Engineer: The target is bacterial ClpS, the adapter protein of the ATP-dependent Clp protease: MANEFEVELDNDVKLEEPKKYKVFLLNDDYSTMDFVIDVLVKVFRKSQDEAAQIMLNIHNKGKELCGVYTHEIAATKVAQVTTMAREKGFPLKAIMEEE

The starting binder is an antibody Fv: VH: EVQLVQSGAEVKKPGSSVKVSCKASGYTEKYAIDSWVRQAPGQGLEWMGEIIPTFQKTYYAQKFQGRVTITADESTSTAYMELSSLRSEDTAVYYCARVEEERNAIMYWGQGTLVTVSS VL: NFMLTQPHSVSESPGKTVTISCTRSSGSIEDRPVQWYQQRPGSAPTTVIYRNNERPSGVPDRFSGSIDSSSNSASLTISGLKTEDEADYYCQSKGYIYSTRVFGGGTKLTVL

With each chain numbered sequentially, what does the site look like?

Analyst: All structures and outcomes here are computed predictions, not measurements. The heavy chain covers a helical target surface that includes M33, I37, A52, M55 and L56. The light chain meets target loops around D29, Y30, N60 and K61, with light-chain R32 and K94 forming salt bridges to D29.

Engineer: What happens with heavy-chain N104G?

Analyst: This CDR-H3 asparagine rests against target D29 and hydrogen-bonds to its backbone. The mutant ranks about the same, so the starting design remains the current lead. Glycine makes no lasting contact and light-chain R32 loses its salt bridge, while light-chain R51 meets target Y30, perhaps compensating.

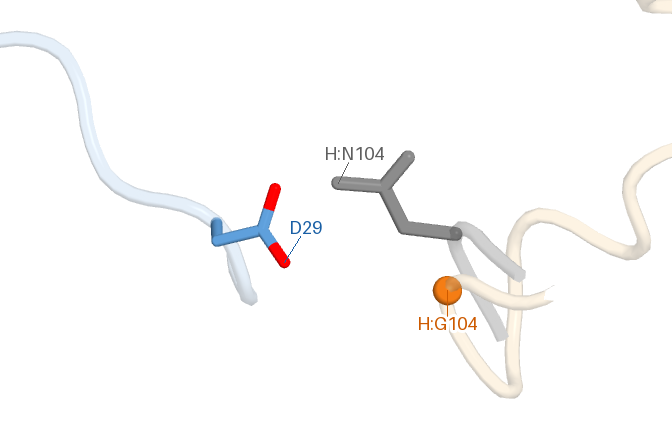
Heavy-chain N104G beside target D29, with the old side chain gray, the new residue orange and the target blue. Throughout, dashed lines are the polar contacts of just the one model drawn; the text counts only contacts that most of the models share.

Engineer: And heavy-chain E101D?

Analyst: The glutamate, also in CDR-H3, lies against target T32 and M33 and hydrogen-bonds to the M33 backbone. Aspartate ranks far better, and this mutant becomes the current lead. It keeps those contacts and adds a hydrogen bond to the target D34 backbone. The shorter side chain probably positions its carboxylate better against the backbone amides at the start of the helix.

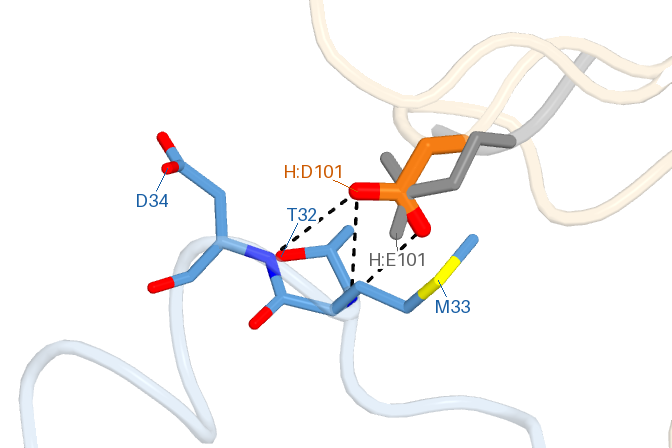
Heavy-chain E101D with target T32, M33 and D34.

Engineer: What about light-chain P33E?

Analyst: This CDR-L1 proline sits against target D29 and Y30. The mutant ranks far worse. Glutamate keeps both contacts and adds a backbone hydrogen bond to D29, but brings two negative charges together. The light-chain R32 salt bridge disappears, as does the contact of heavy-chain K57 with target L56. Charge repulsion likely contributes.

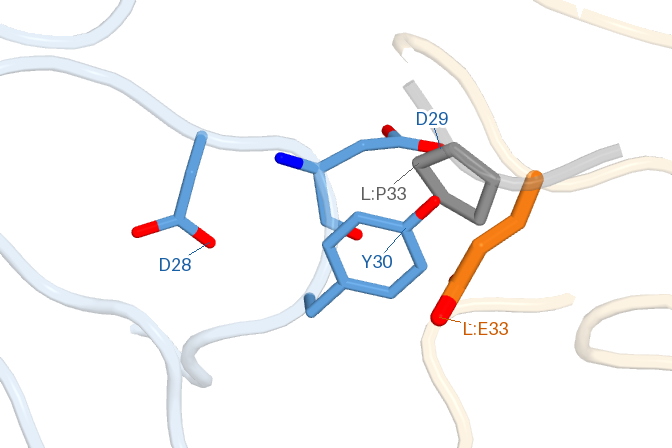
Light-chain P33E with target D28, D29 and Y30.

Engineer: How does heavy-chain D101I fare?

Analyst: The aspartate touches target T32 and M33 and bonds to the backbone of M33 and D34. Replacing it ranks far worse. The mutant cannot be placed reliably on the target, so its contacts are unknown. Isoleucine's side chain cannot accept hydrogen bonds, which plausibly removes an anchor.

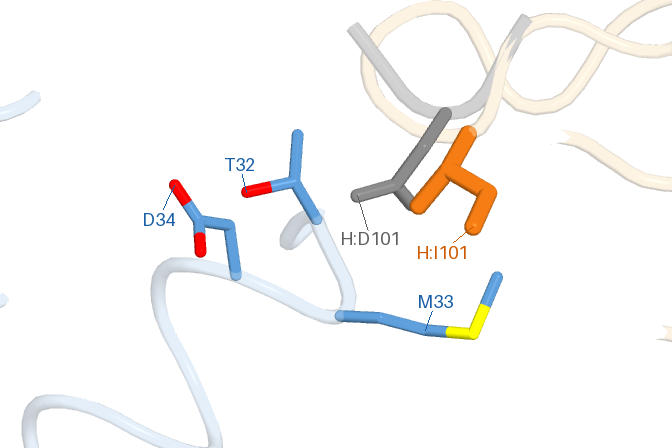
Heavy-chain D101I overlaid on the earlier design's pose, with target T32, M33 and D34.

Engineer: And light-chain P33F?

Analyst: Again the proline starts against target D29 and Y30. Phenylalanine ranks worse. It touches both and makes a backbone hydrogen bond to D29, and heavy-chain N104 also bonds to D29, but light-chain R32 loses its salt bridge. The bulky ring may disturb that pairing.

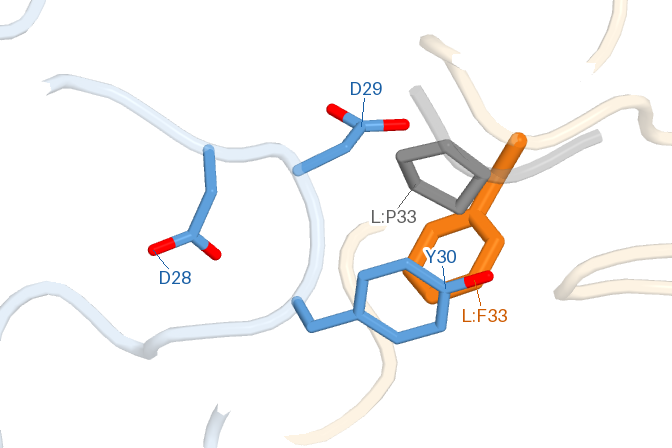
Light-chain P33F with target D28, D29 and Y30.

Engineer: What does heavy-chain N104K do?

Analyst: In the current lead, the asparagine only grazes target D29, Y30 and S31. The mutation ranks better and is carried forward. Lysine lies along D29 and Y30 and hydrogen-bonds to the S31 backbone, although heavy-chain D101 loses its bond to target D34. A long, flexible, positive side chain seems to suit this acidic loop.

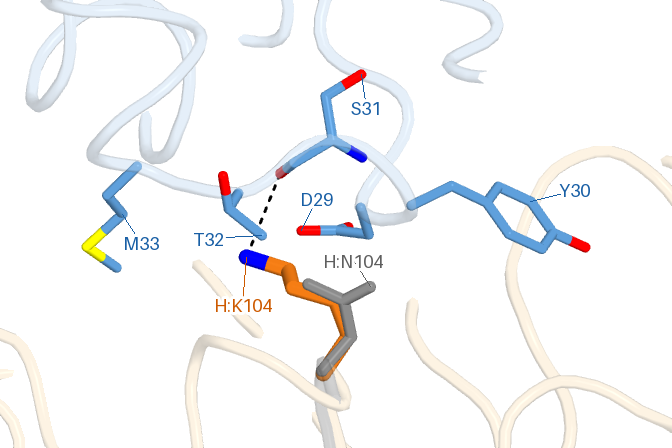
Heavy-chain N104K with target residues D29 through M33.

Engineer: What about light-chain S99T?

Analyst: This CDR-L3 serine touches target H59 and hydrogen-bonds to it. Threonine ranks better and joins the current lead. It keeps the contact without the hydrogen bond, while neighboring light-chain Y98 settles against target N27, K61 and G62. The branched side chain may help by shaping the loop.

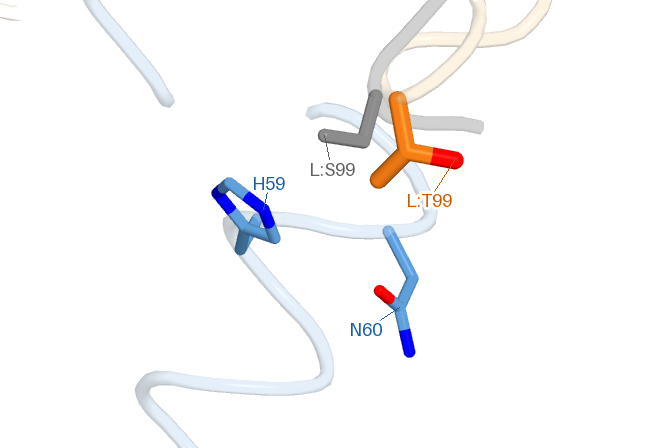
Light-chain S99T with target H59 and N60.

Engineer: And heavy-chain K104P?

Analyst: Lysine contacts target D29 and Y30 and bonds to the S31 backbone. With proline, the design ranks far worse. It only brushes D29 and Y30, and the S31 bond is gone. Heavy-chain Y59 loses its hydrogen bond to target N60, and light-chain Y98 leaves target N27 and K61. New heavy-chain contacts with target M33 and D34 do not compensate. Since glycine is tolerated here in the starting design, proline's rigidity probably distorts the loop.

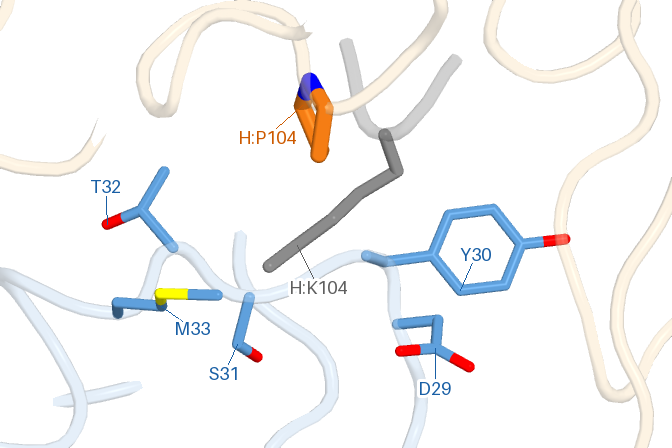
Heavy-chain K104P with target residues D29 through M33.

Engineer: How does light-chain P33A compare?

Analyst: It replaces the proline lying against target D29 and Y30. The ranking is essentially unchanged, and proline stays. Alanine touches D29 and makes a backbone hydrogen bond to it, though the Y30 contact and some others fall away. Unlike glutamate and phenylalanine, it preserves the light-chain R32 salt bridge, suggesting that small size matters here.

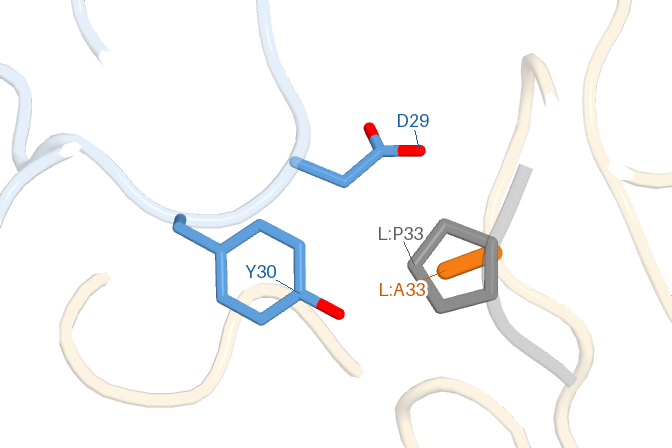
Light-chain P33A with target D29 and Y30.

Engineer: What happens with light-chain N52E?

Analyst: This CDR-L2 asparagine has only a glancing contact with target Y30. The mutant ranks worse. Glutamate rests against Y30 and hydrogen-bonds to it, so the contacts do not explain the result. Extra negative charge near an acidic loop is one possible cost.

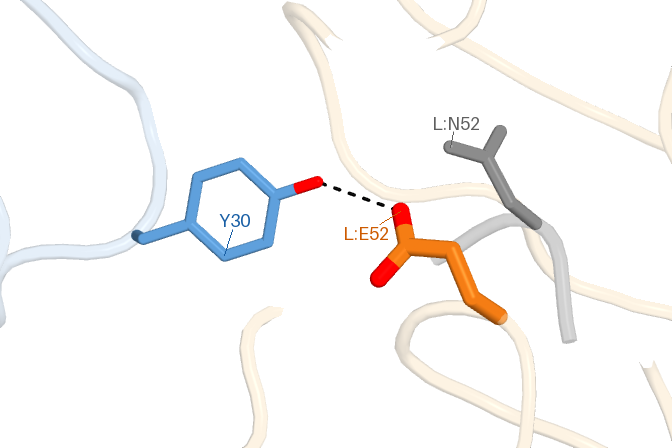
Light-chain N52E with target Y30.

Engineer: And heavy-chain K57T?

Analyst: The lysine, in CDR-H2, just reaches target N60. Threonine ranks about level and is not kept. It skims target L56, and light-chain Y98 loses contact with target N27. Neither side chain appears to contribute much at this position.

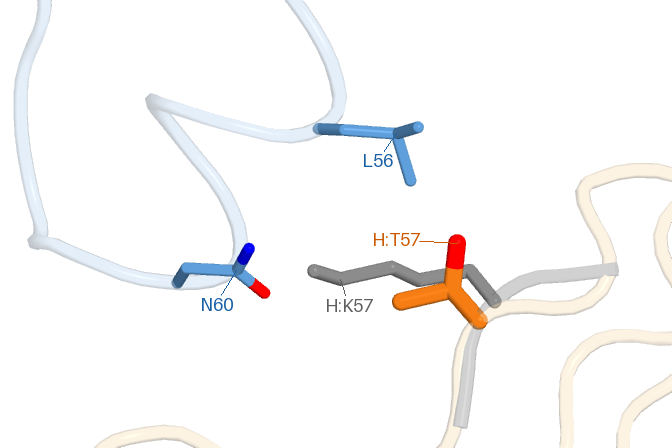
Heavy-chain K57T with target L56 and N60.

Engineer: What about light-chain R32Y?

Analyst: This CDR-L1 arginine lies against target D29 and forms a salt bridge with it. Here the mutant ranks worse. Tyrosine makes only marginal contact with D29 and Y30. Light-chain E30 gains a backbone hydrogen bond to target Y30, while light-chain R51 loses its contact there. Losing the charge pair is the likely cause.

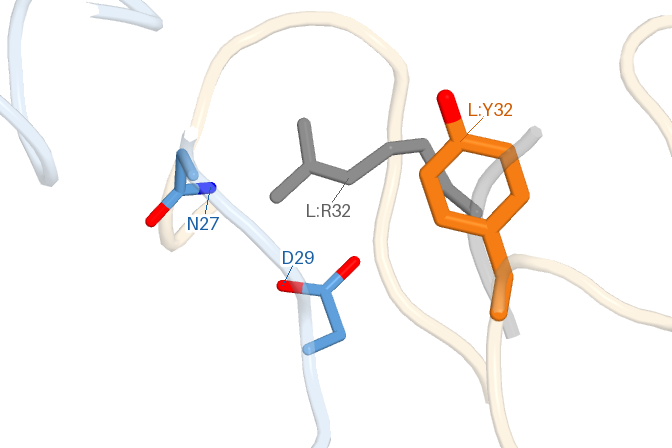
Light-chain R32Y with target N27 and D29.

Engineer: How does heavy-chain K104W fare?

Analyst: Lysine runs along target D29 and Y30 and bonds to the S31 backbone. Tryptophan ranks worse. It retains those interactions and also reaches target M33 and H59, but heavy-chain Y59 comes off target H59, and light-chain Y98 comes off target N27 and K61. Crowding, the missing positive charge or both may outweigh the added contacts.

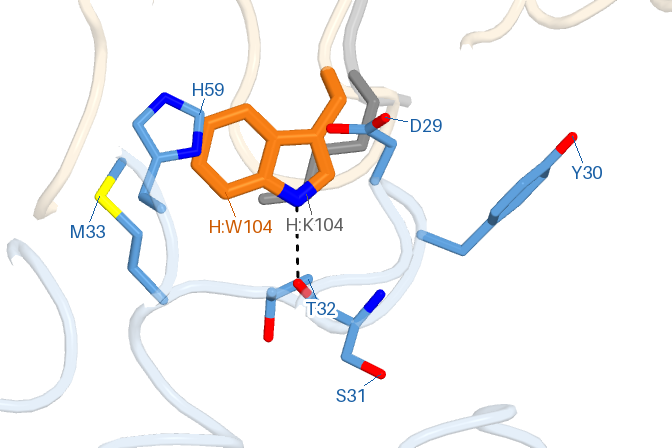
Heavy-chain K104W with target residues D29 through M33 and H59.

Engineer: And light-chain E30G?

Analyst: This CDR-L1 glutamate has no persistent contact with the target. The mutant ranks about the same, so the current lead stands. Glycine makes none either, and light-chain Y98 slips off target N27. The position seems peripheral.

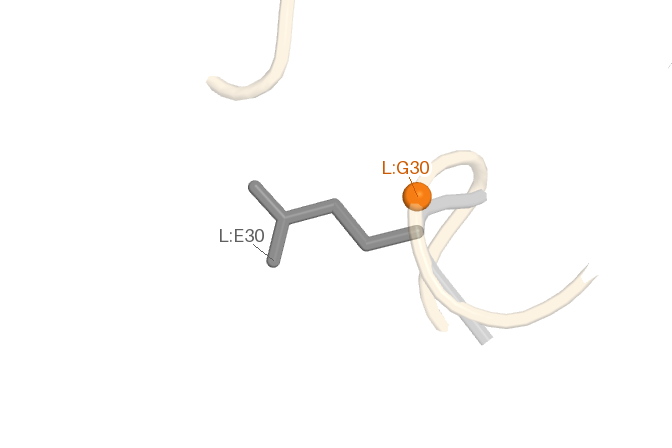
Light-chain E30G, with no target residue near enough to draw.

Engineer: What does light-chain I97E do?

Analyst: This CDR-L3 isoleucine touches target K61 in the starting design but has no stable partner in the current lead. The ranking hardly moves, and isoleucine stays. Glutamate also finds no partner, which probably explains why its charge is tolerated. Light-chain Y98 again loses target N27 without evident cost.

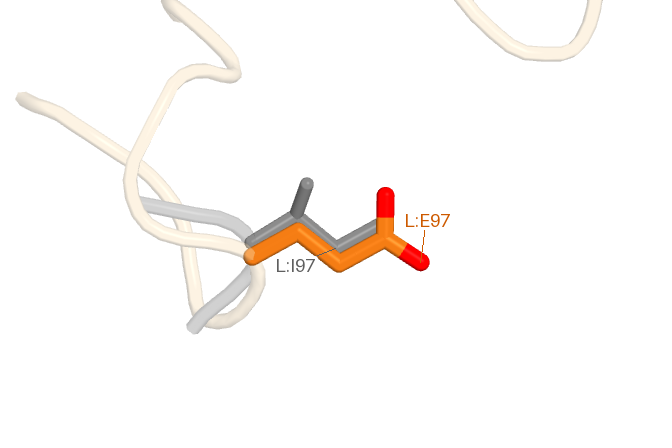
Light-chain I97E, with no target residue near enough to draw.

Engineer: What about heavy-chain F55P?

Analyst: This CDR-H2 phenylalanine covers target A52, M55 and L56. The mutant ranks far worse. Proline touches A52 and L56 but misses M55, even as heavy-chain Y31 picks up target M55 and heavy-chain I52 meets target L56. The hydrophobic patch likely needs the large ring, though proline may also strain the loop.

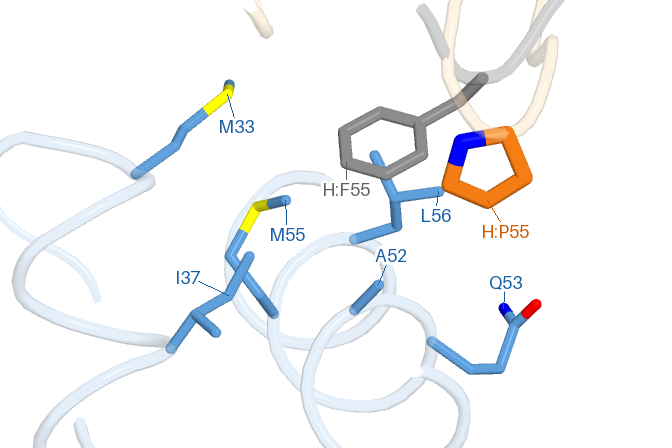
Heavy-chain F55P with target M33, I37, A52, Q53, M55 and L56.

Engineer: Which design ranks best overall?

Analyst: It combines heavy-chain E101D and N104K with light-chain S99T. It ranks far better than the start, and its interface is predicted with confidence.

Its sequence is: VH: EVQLVQSGAEVKKPGSSVKVSCKASGYTEKYAIDSWVRQAPGQGLEWMGEIIPTFQKTYYAQKFQGRVTITADESTSTAYMELSSLRSEDTAVYYCARVEDERKAIMYWGQGTLVTVSS VL: NFMLTQPHSVSESPGKTVTISCTRSSGSIEDRPVQWYQQRPGSAPTTVIYRNNERPSGVPDRFSGSIDSSSNSASLTISGLKTEDEADYYCQSKGYIYTTRVFGGGTKLTVL

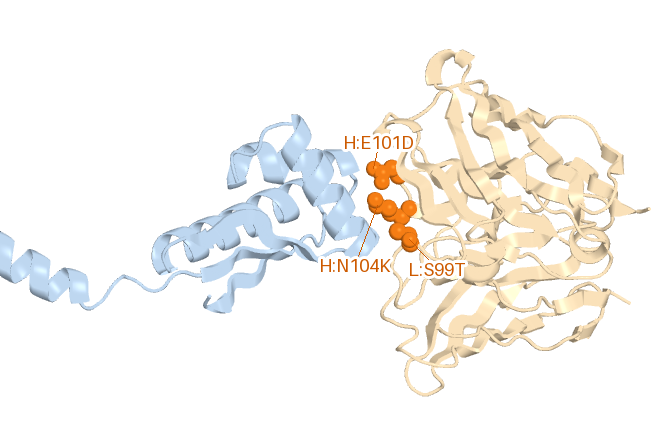
The final complex, with the target pale blue, the binder pale orange and the side chains that differ from the start as orange spheres.

Engineer: So what does this target want from a binder?

Analyst: On the heavy chain, the predictions favor a short carboxylate at 101 against the target M33 backbone, a flexible lysine at 104 along target D29 to S31, and a large hydrophobic ring at 55 over target A52, M55 and L56. Heavy-chain Y31 and Y59 add modelled contacts, though no mutant tests them.

On the light chain, they favor a positive residue at 32 paired with target D29, a small residue at 33, and threonine at 99 against target H59, with light-chain Y98 resting near target K61 and G62.

They disfavor acidic residues at light-chain 33 and 52, aromatic replacements at light-chain 32 and 33 or heavy-chain 104, isoleucine at heavy-chain 101, and proline at heavy-chain 55 or 104. Extra contacts alone do not ensure better predicted binding, so match each side chain's charge and size to its patch of the target.